Designing a nanobody against a bacterial glyoxalase

Our target is a bacterial glyoxalase, or possibly one domain of it. The site combines strands rich in hydrophobic side chains with loops and a few charged groups.

Target sequence: MARITGIGGTFLRSSDPDALTAWYRDILGLGLAEYGQWEQQAGPTVFAAFPADSDYFPGRSMLNFRVDDLAAFVAELGARGVVTEDVQHMEGVGSFTWVTDPEGNRLELWEPSAAR

Starting nanobody: EVQLVESGGGLVQAGGFLRLSCELRGSTVSSYAMAWFRQAPGKEREFVAGMFSWKYYAEFVKGRFTISRDNAKSTVYLQMSSLKPEDTAIYFCARGQKPMFLDSPGVYDYWGRGTQVTVSS

Co-folded model of the target and the binder:
Amino acid sequence: MARITGIGGTFLRSSDPDALTAWYRDILGLGLAEYGQWEQQAGPTVFAAFPADSDYFPGRSMLNFRVDDLAAFVAELGARGVVTEDVQHMEGVGSFTWVTDPEGNRLELWEPSAAR
Amino acid sequence: EVQLVESGGGLVQAGGFLRLSCELRGSTVSSYAMAWFRQAPGKEREFVAGMFSWKYYAEFVKGRFTISRDNAKSTVYLQMSSLKPEDTAIYFCARGQKPMFLDSPGVYDYWGRGTQVTVSS
């Protein structure tokens, strides 16, 4: 029986797609290959539907990116002029922060706990 | 301040059924991860069932328990059937903000005081 095996891509609308792509590539450091694909590391992926009136994020969806060392990554983002929210720690789950891209999309950054 | 109040526990014979309720005061249930955990004497608290947009169950449940919610009443339920003596425990309701790792106590920011379920053989 055929099955969905993973998320094959994510797509954003943008008023300046070249500039937005450059921000994700150069500032967030996505490992985009020559043709735009990205070989991500294995790890937990979450899918959930929030109620339409949730205030957890603006718009219809939010990307959550896994990070290997959130404290170090936050320092690197700060050095690049990117503002992050206060880090939230949740035992057994990991650490979280949020950043906003140049077009107002809220992003969640997540370092999973070592036990996951 | 958010408070979670469990009720519906009690003494029941093996093979019986109970419905536990968890009323949230100062909070809705629709935007949160909601869960039931249980703790038997001398054991660690363990996940029983949880829900956000989906319902999740511990393997030992095996279709015997059903989690549900009533958004208008800000209440979460655990319908328990085919109860066994090993189901004897204090059952806790919990609320969390993240729709992930619902089996982890660390997801939950508010807990009820618990309700005792005792299953006699």

We number residues sequentially along each chain, without an antibody numbering scheme. The structures and binding effects are all a model's predictions, presumably reasonable but never measured.

At the start, the binder's CDR2 lies against target A48, A49 and F50. Its CDR3 covers a hydrophobic patch around target V93, F96 and W110, and forms salt bridges with E108 and R116. Each trial mutates the best design so far, which we call the baseline.

1. We begin with Q97->K/F101->Y in CDR3. Q97 has no stable contact, while F101 rests on target P44, V93, W110 and R116. Carrying both mutations, the binder is probably stronger, and it becomes the baseline. K97 grazes target F50, and Y101 keeps all its predecessor's partners except P44. Binder S104 gains a hydrogen bond to the backbone of target E91, while binder M100 loses V93. We cannot credit either mutation alone.

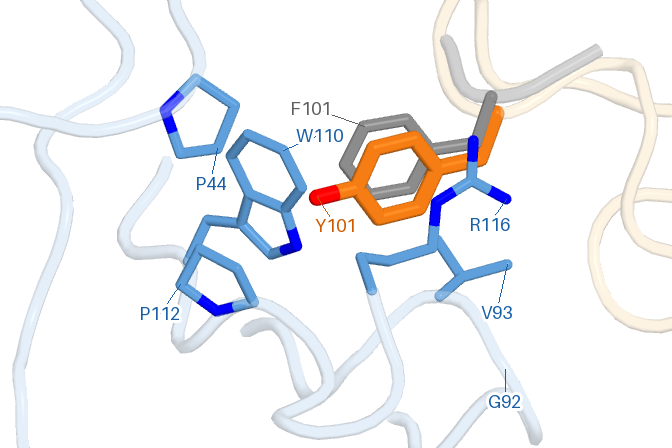
F101->Y near target V93, W110 and R116, with the old side chain gray, the new one orange and target residues blue. Each close-up shows one of several predicted models, with close polar atoms joined by dashes; the description keeps to bonds found in a majority of the models.

2. G106->Y replaces a CDR3 glycine that brushes target M90, E91 and V93. With this mutation, we expect weaker binding. The tyrosine lies against E91 and hydrogen-bonds to it, but binder S104 loses its own bond there and binder V107 leaves V93. The added bulk may displace the loop.

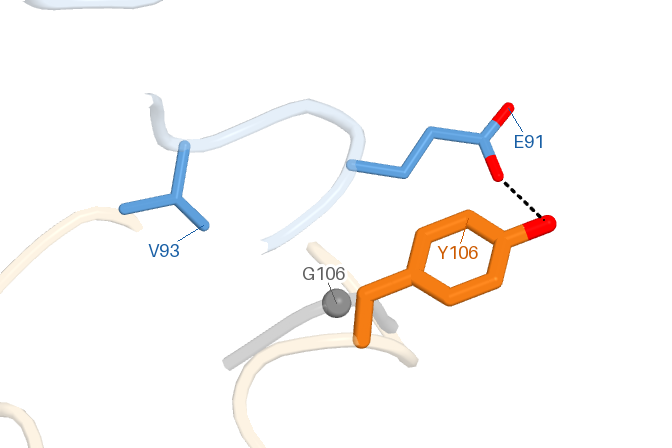
G106->Y beside target E91 and V93.

3. D103->I changes the CDR3 aspartate that forms a salt bridge with target R116. The binder bearing it greatly underperforms the baseline in the prediction. No reliable pose emerges, plausibly because isoleucine offers the arginine no countercharge.

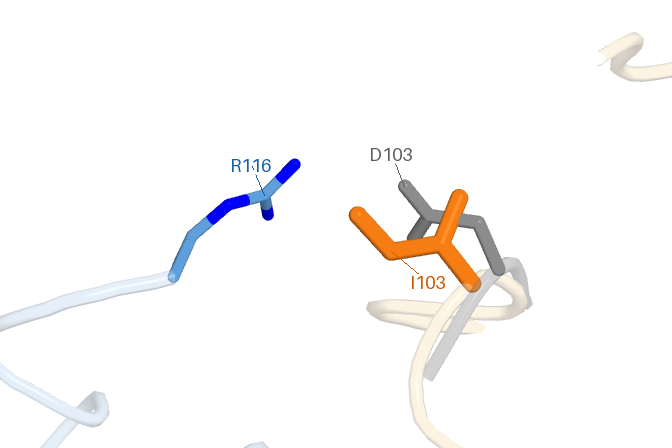
D103->I with target R116.

4. Now take K98->T in CDR3. The lysine hydrogen-bonds to target Y56, lies along M90 and F96, and pairs with E108. This binder is probably far weaker than the baseline. The model cannot place it confidently, and threonine presumably lacks both the reach and the charge for this position.

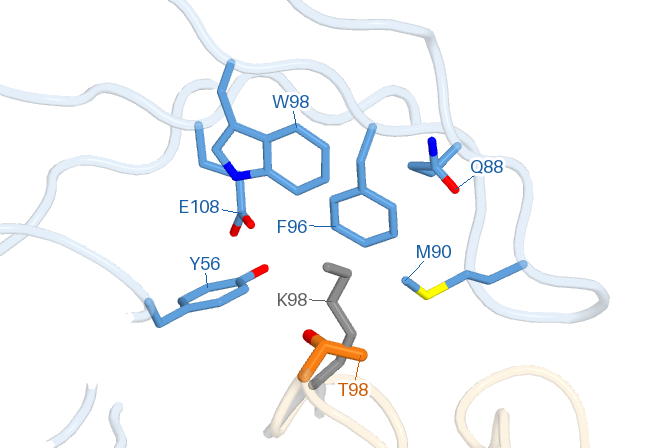
K98->T among target Y56, M90, F96 and E108.

5. M100->T alters the CDR3 methionine resting on target V46, F96 and W110. If we make this change, the binder is predicted to hold less strongly. Threonine keeps F96 and W110 but trades V46 for V93, which binder V107 no longer contacts. A short, polar side chain likely fills this hydrophobic patch less well.

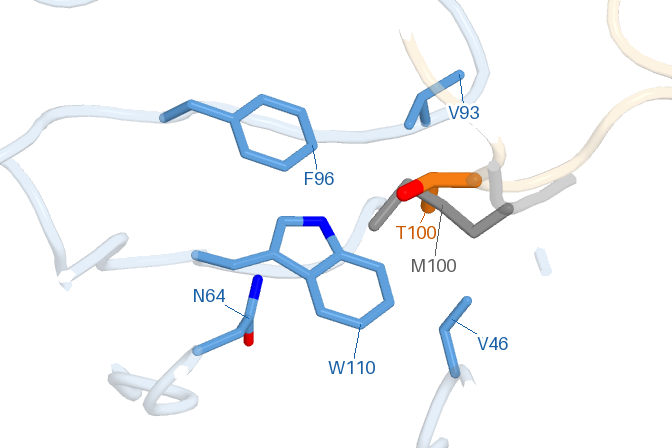
M100->T amid target V46, V93, F96 and W110.

6. P99->T/G106->I changes CDR3 twice. The proline sits against target V46, A48 and F50, and the glycine skims M90, E91 and V93. The resulting binder falls far below the baseline in the prediction, with no dependable pose. Losing proline's rigidity could be responsible, as could bulk at 106, which would fit trial 2.

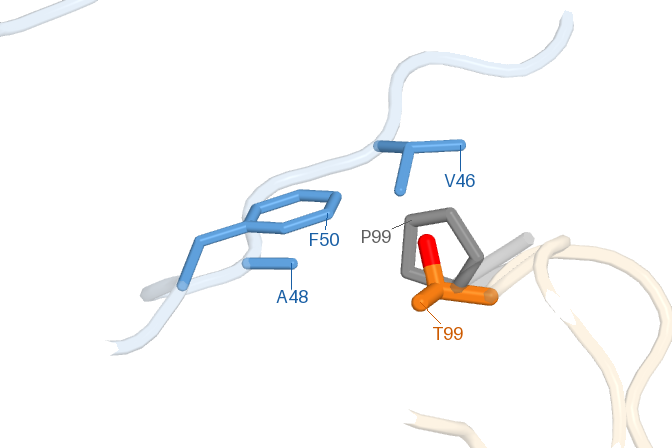
P99->T laid onto the earlier design's pose, with target V46, A48 and F50.

7. Y101->K replaces the ring lying on target V93, W110 and R116. Carrying it, the binder is probably weaker, and its placement becomes uncertain. Lysine gives up the flat aromatic surface and may bring unwelcome positive charge near R116.

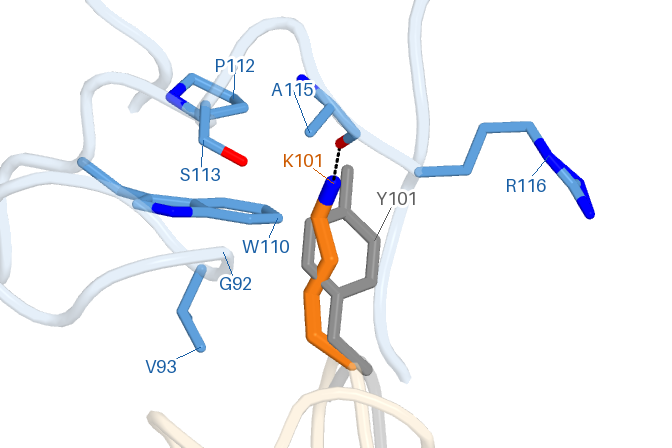
Y101->K near target V93, W110 and R116.

8. We turn to CDR1 with S31->L, where serine touches target P51. We expect this binder to bind more strongly, and it becomes the baseline. Leucine keeps P51 and also reaches D53, so the gain likely comes from covering more of that target loop.

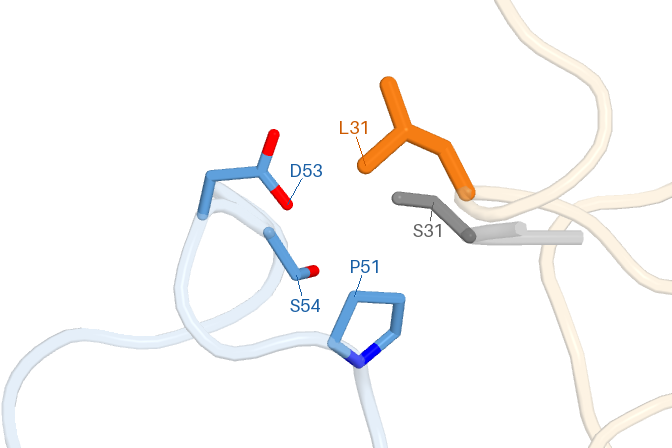
S31->L beside target P51, D53 and S54.

9. In W54->F/S104->A, the CDR2 tryptophan only grazes target F47, and the CDR3 serine hydrogen-bonds to the backbone of target E91. The binder bearing both is predicted to perform much like the baseline, so we keep neither. F54 settles against F47, while A104 exchanges the hydrogen bond for contact with G92. The effects may be small, or they may cancel.

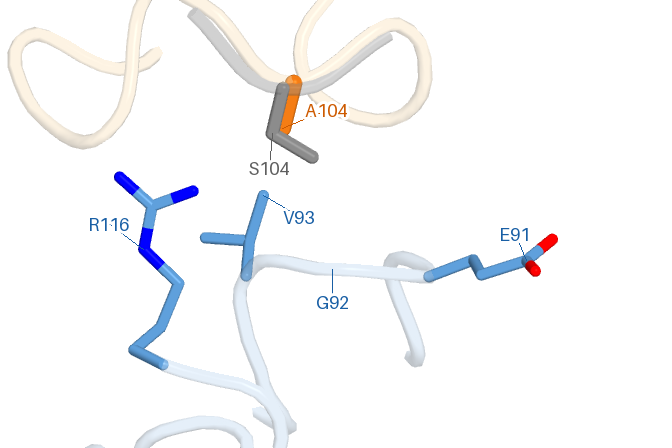
S104->A with target E91, G92 and V93.

10. Y56->V changes the binder's own Y56, a CDR2 residue with no lasting target contact. This binder is probably no different in strength, and the baseline stays. Valine makes no steady contact either, suggesting that the position lies outside the interface.

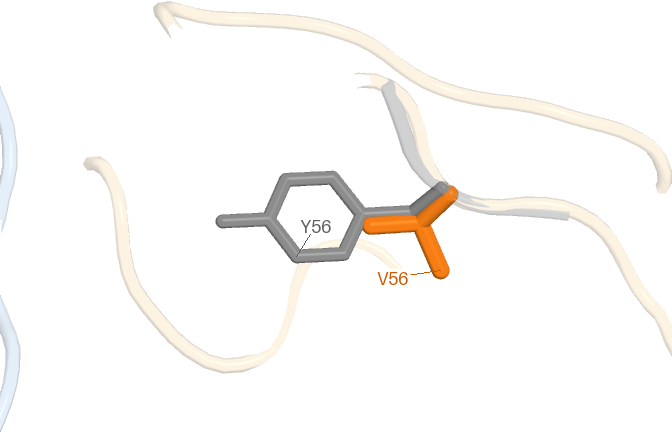
Binder Y56->V, with no target residue close enough to draw.

11. S104->A/V107->L changes the serine bonded to target E91's backbone and the CDR3 valine resting on target V93. With these mutations, we expect stronger binding, and we carry both forward. A104 meets G92, and L107 stays on V93. Leucine may fit there more snugly, but neither mutation is tested alone.

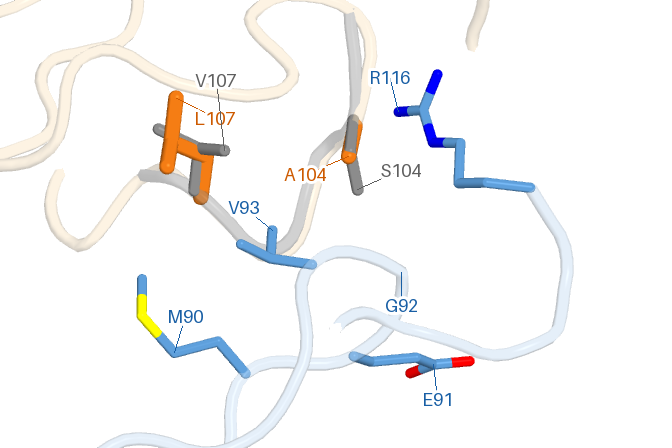
S104->A/V107->L along target M90, E91, G92 and V93.

12. Next comes S30->D/Y101->V. The CDR1 serine hardly reaches target P51, while the tyrosine covers V93, W110 and R116. This binder greatly underperforms the baseline in the prediction and has no convincing pose. Losing the ring is a plausible cause, given trial 7, though the new negative charge could contribute.

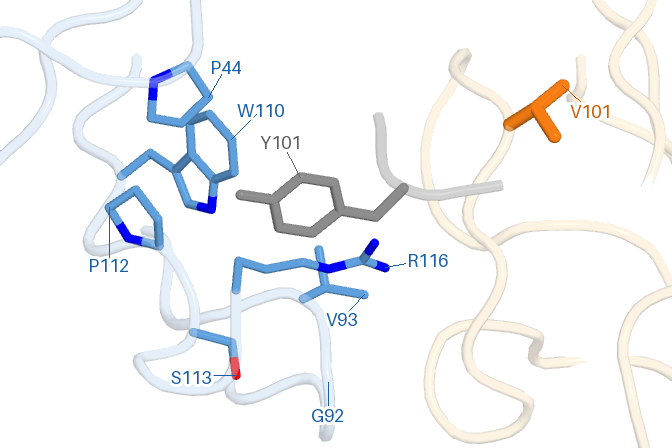
Y101->V laid onto the earlier design's pose, near target V93, W110 and R116.

13. S30->I/K98->W changes that same serine and the lysine engaging target Y56, Q88, M90, F96 and E108. Carrying the pair, the binder is probably far weaker. The model finds no trustworthy arrangement. Tryptophan, like threonine earlier, cannot form the salt bridge, which may explain the drop, although I30's share is unknown.

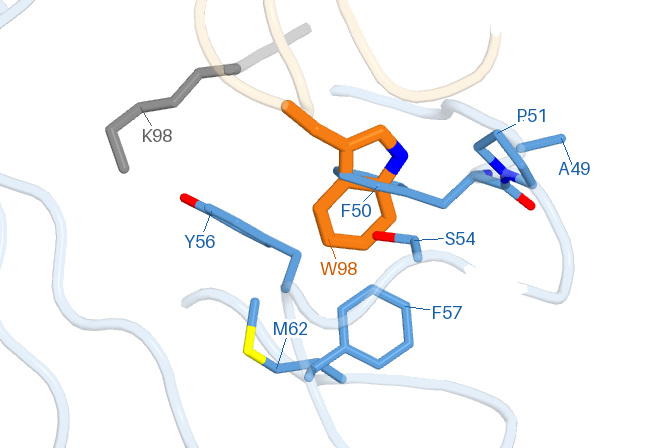
K98->W laid onto the earlier design's pose, with target F50, Y56 and F57.

14. In S53->A/L107->V, the CDR2 serine touches target A49 and hydrogen-bonds to its backbone, and the leucine sits on V93. If we make both changes, predicted binding is much weaker. Both smaller residues only skim the target. Binder F52 shifts from A48 to P51 and binder G106 gains a backbone bond to E91, but L31 loses target D53 and K98 loses its bond to Q88. Since valine served at 107 in earlier baselines, I suspect the missing serine hydroxyl, though this trial cannot separate the two.

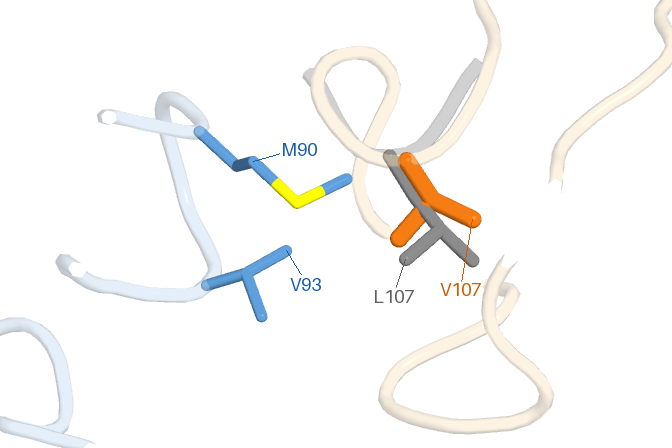
L107->V beside target M90 and V93.

15. We try the binder's Y56->V on the current baseline, where the tyrosine still has no stable partner. The binder bearing it is predicted to perform about the same, and we leave it behind. Valine again makes no lasting contact. Binder W54 picks up target A48, with no apparent benefit.

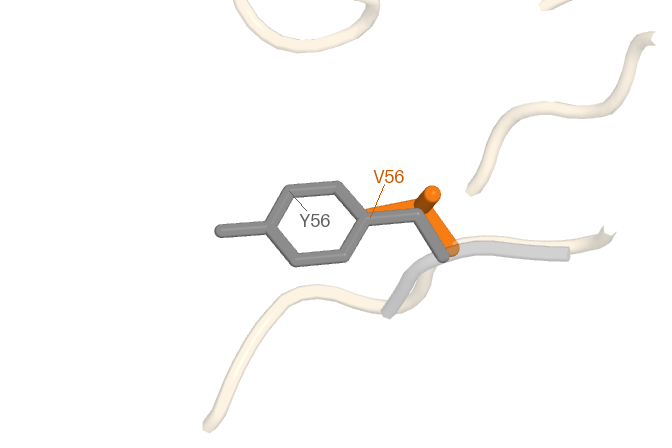
Binder Y56->V, with no target residue within drawing range.

16. F52->Y/Y101->L alters the CDR2 ring on target A48 and F50 and the CDR3 ring on V93, W110 and R116. This binder is probably far weaker, and its pose is unresolved. Leucine is hydrophobic but may be a poor substitute for a flat ring. The added hydroxyl at 52 could also interfere.

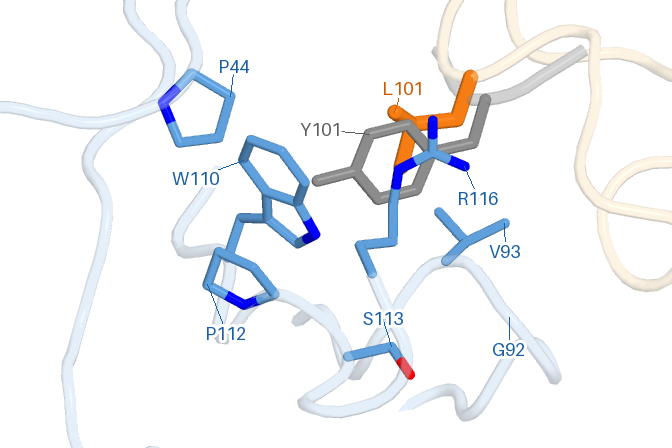
Y101->L laid onto the earlier design's pose, near target V93, W110 and R116.

The best design is therefore the one from trial 11, carrying S31->L/Q97->K/F101->Y/S104->A/V107->L. It is predicted to bind far better than the starting nanobody, with moderate confidence in the modelled interface.

Final nanobody: EVQLVESGGGLVQAGGFLRLSCELRGSTVSLYAMAWFRQAPGKEREFVAGMFSWKYYAEFVKGRFTISRDNAKSTVYLQMSSLKPEDTAIYFCARGKKPMYLDAPGLYDYWGRGTQVTVSS

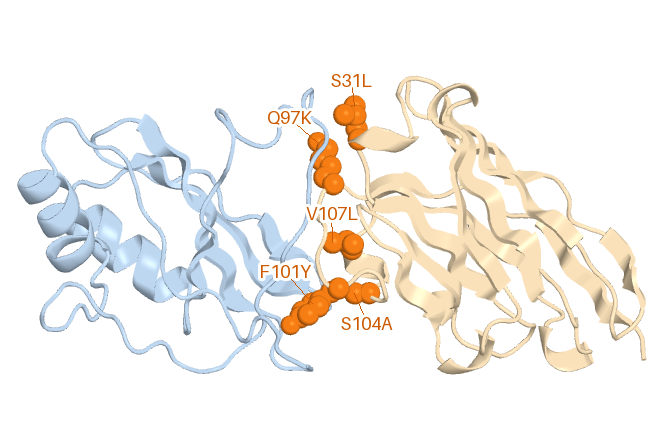
The whole final complex, with the target pale blue, the binder pale orange and side chains that differ from the start as orange spheres.

So what does this target want? The predictions favor a CDR3 with two charged anchors: lysine at 98 for target E108, and aspartate at 103 for target R116. Between them, they favor a long hydrophobic side chain at 100 against target V46, F96 and W110, and an aromatic ring at 101 over V93, W110 and R116.

Around that core, the predictions favor leucine at binder position 31 against the target's P51 loop, and alanine at 104 together with leucine at 107 along target G92 and V93. Binder F52, S53 and P99, which meet target A48 through F50, seem worth keeping, though each was changed only alongside another mutation. Binder position 56 appears indifferent between tyrosine and valine. The changes to avoid, by these predictions, are removing either charge, putting a short polar residue at 100, losing the ring at 101 and adding bulk at 106.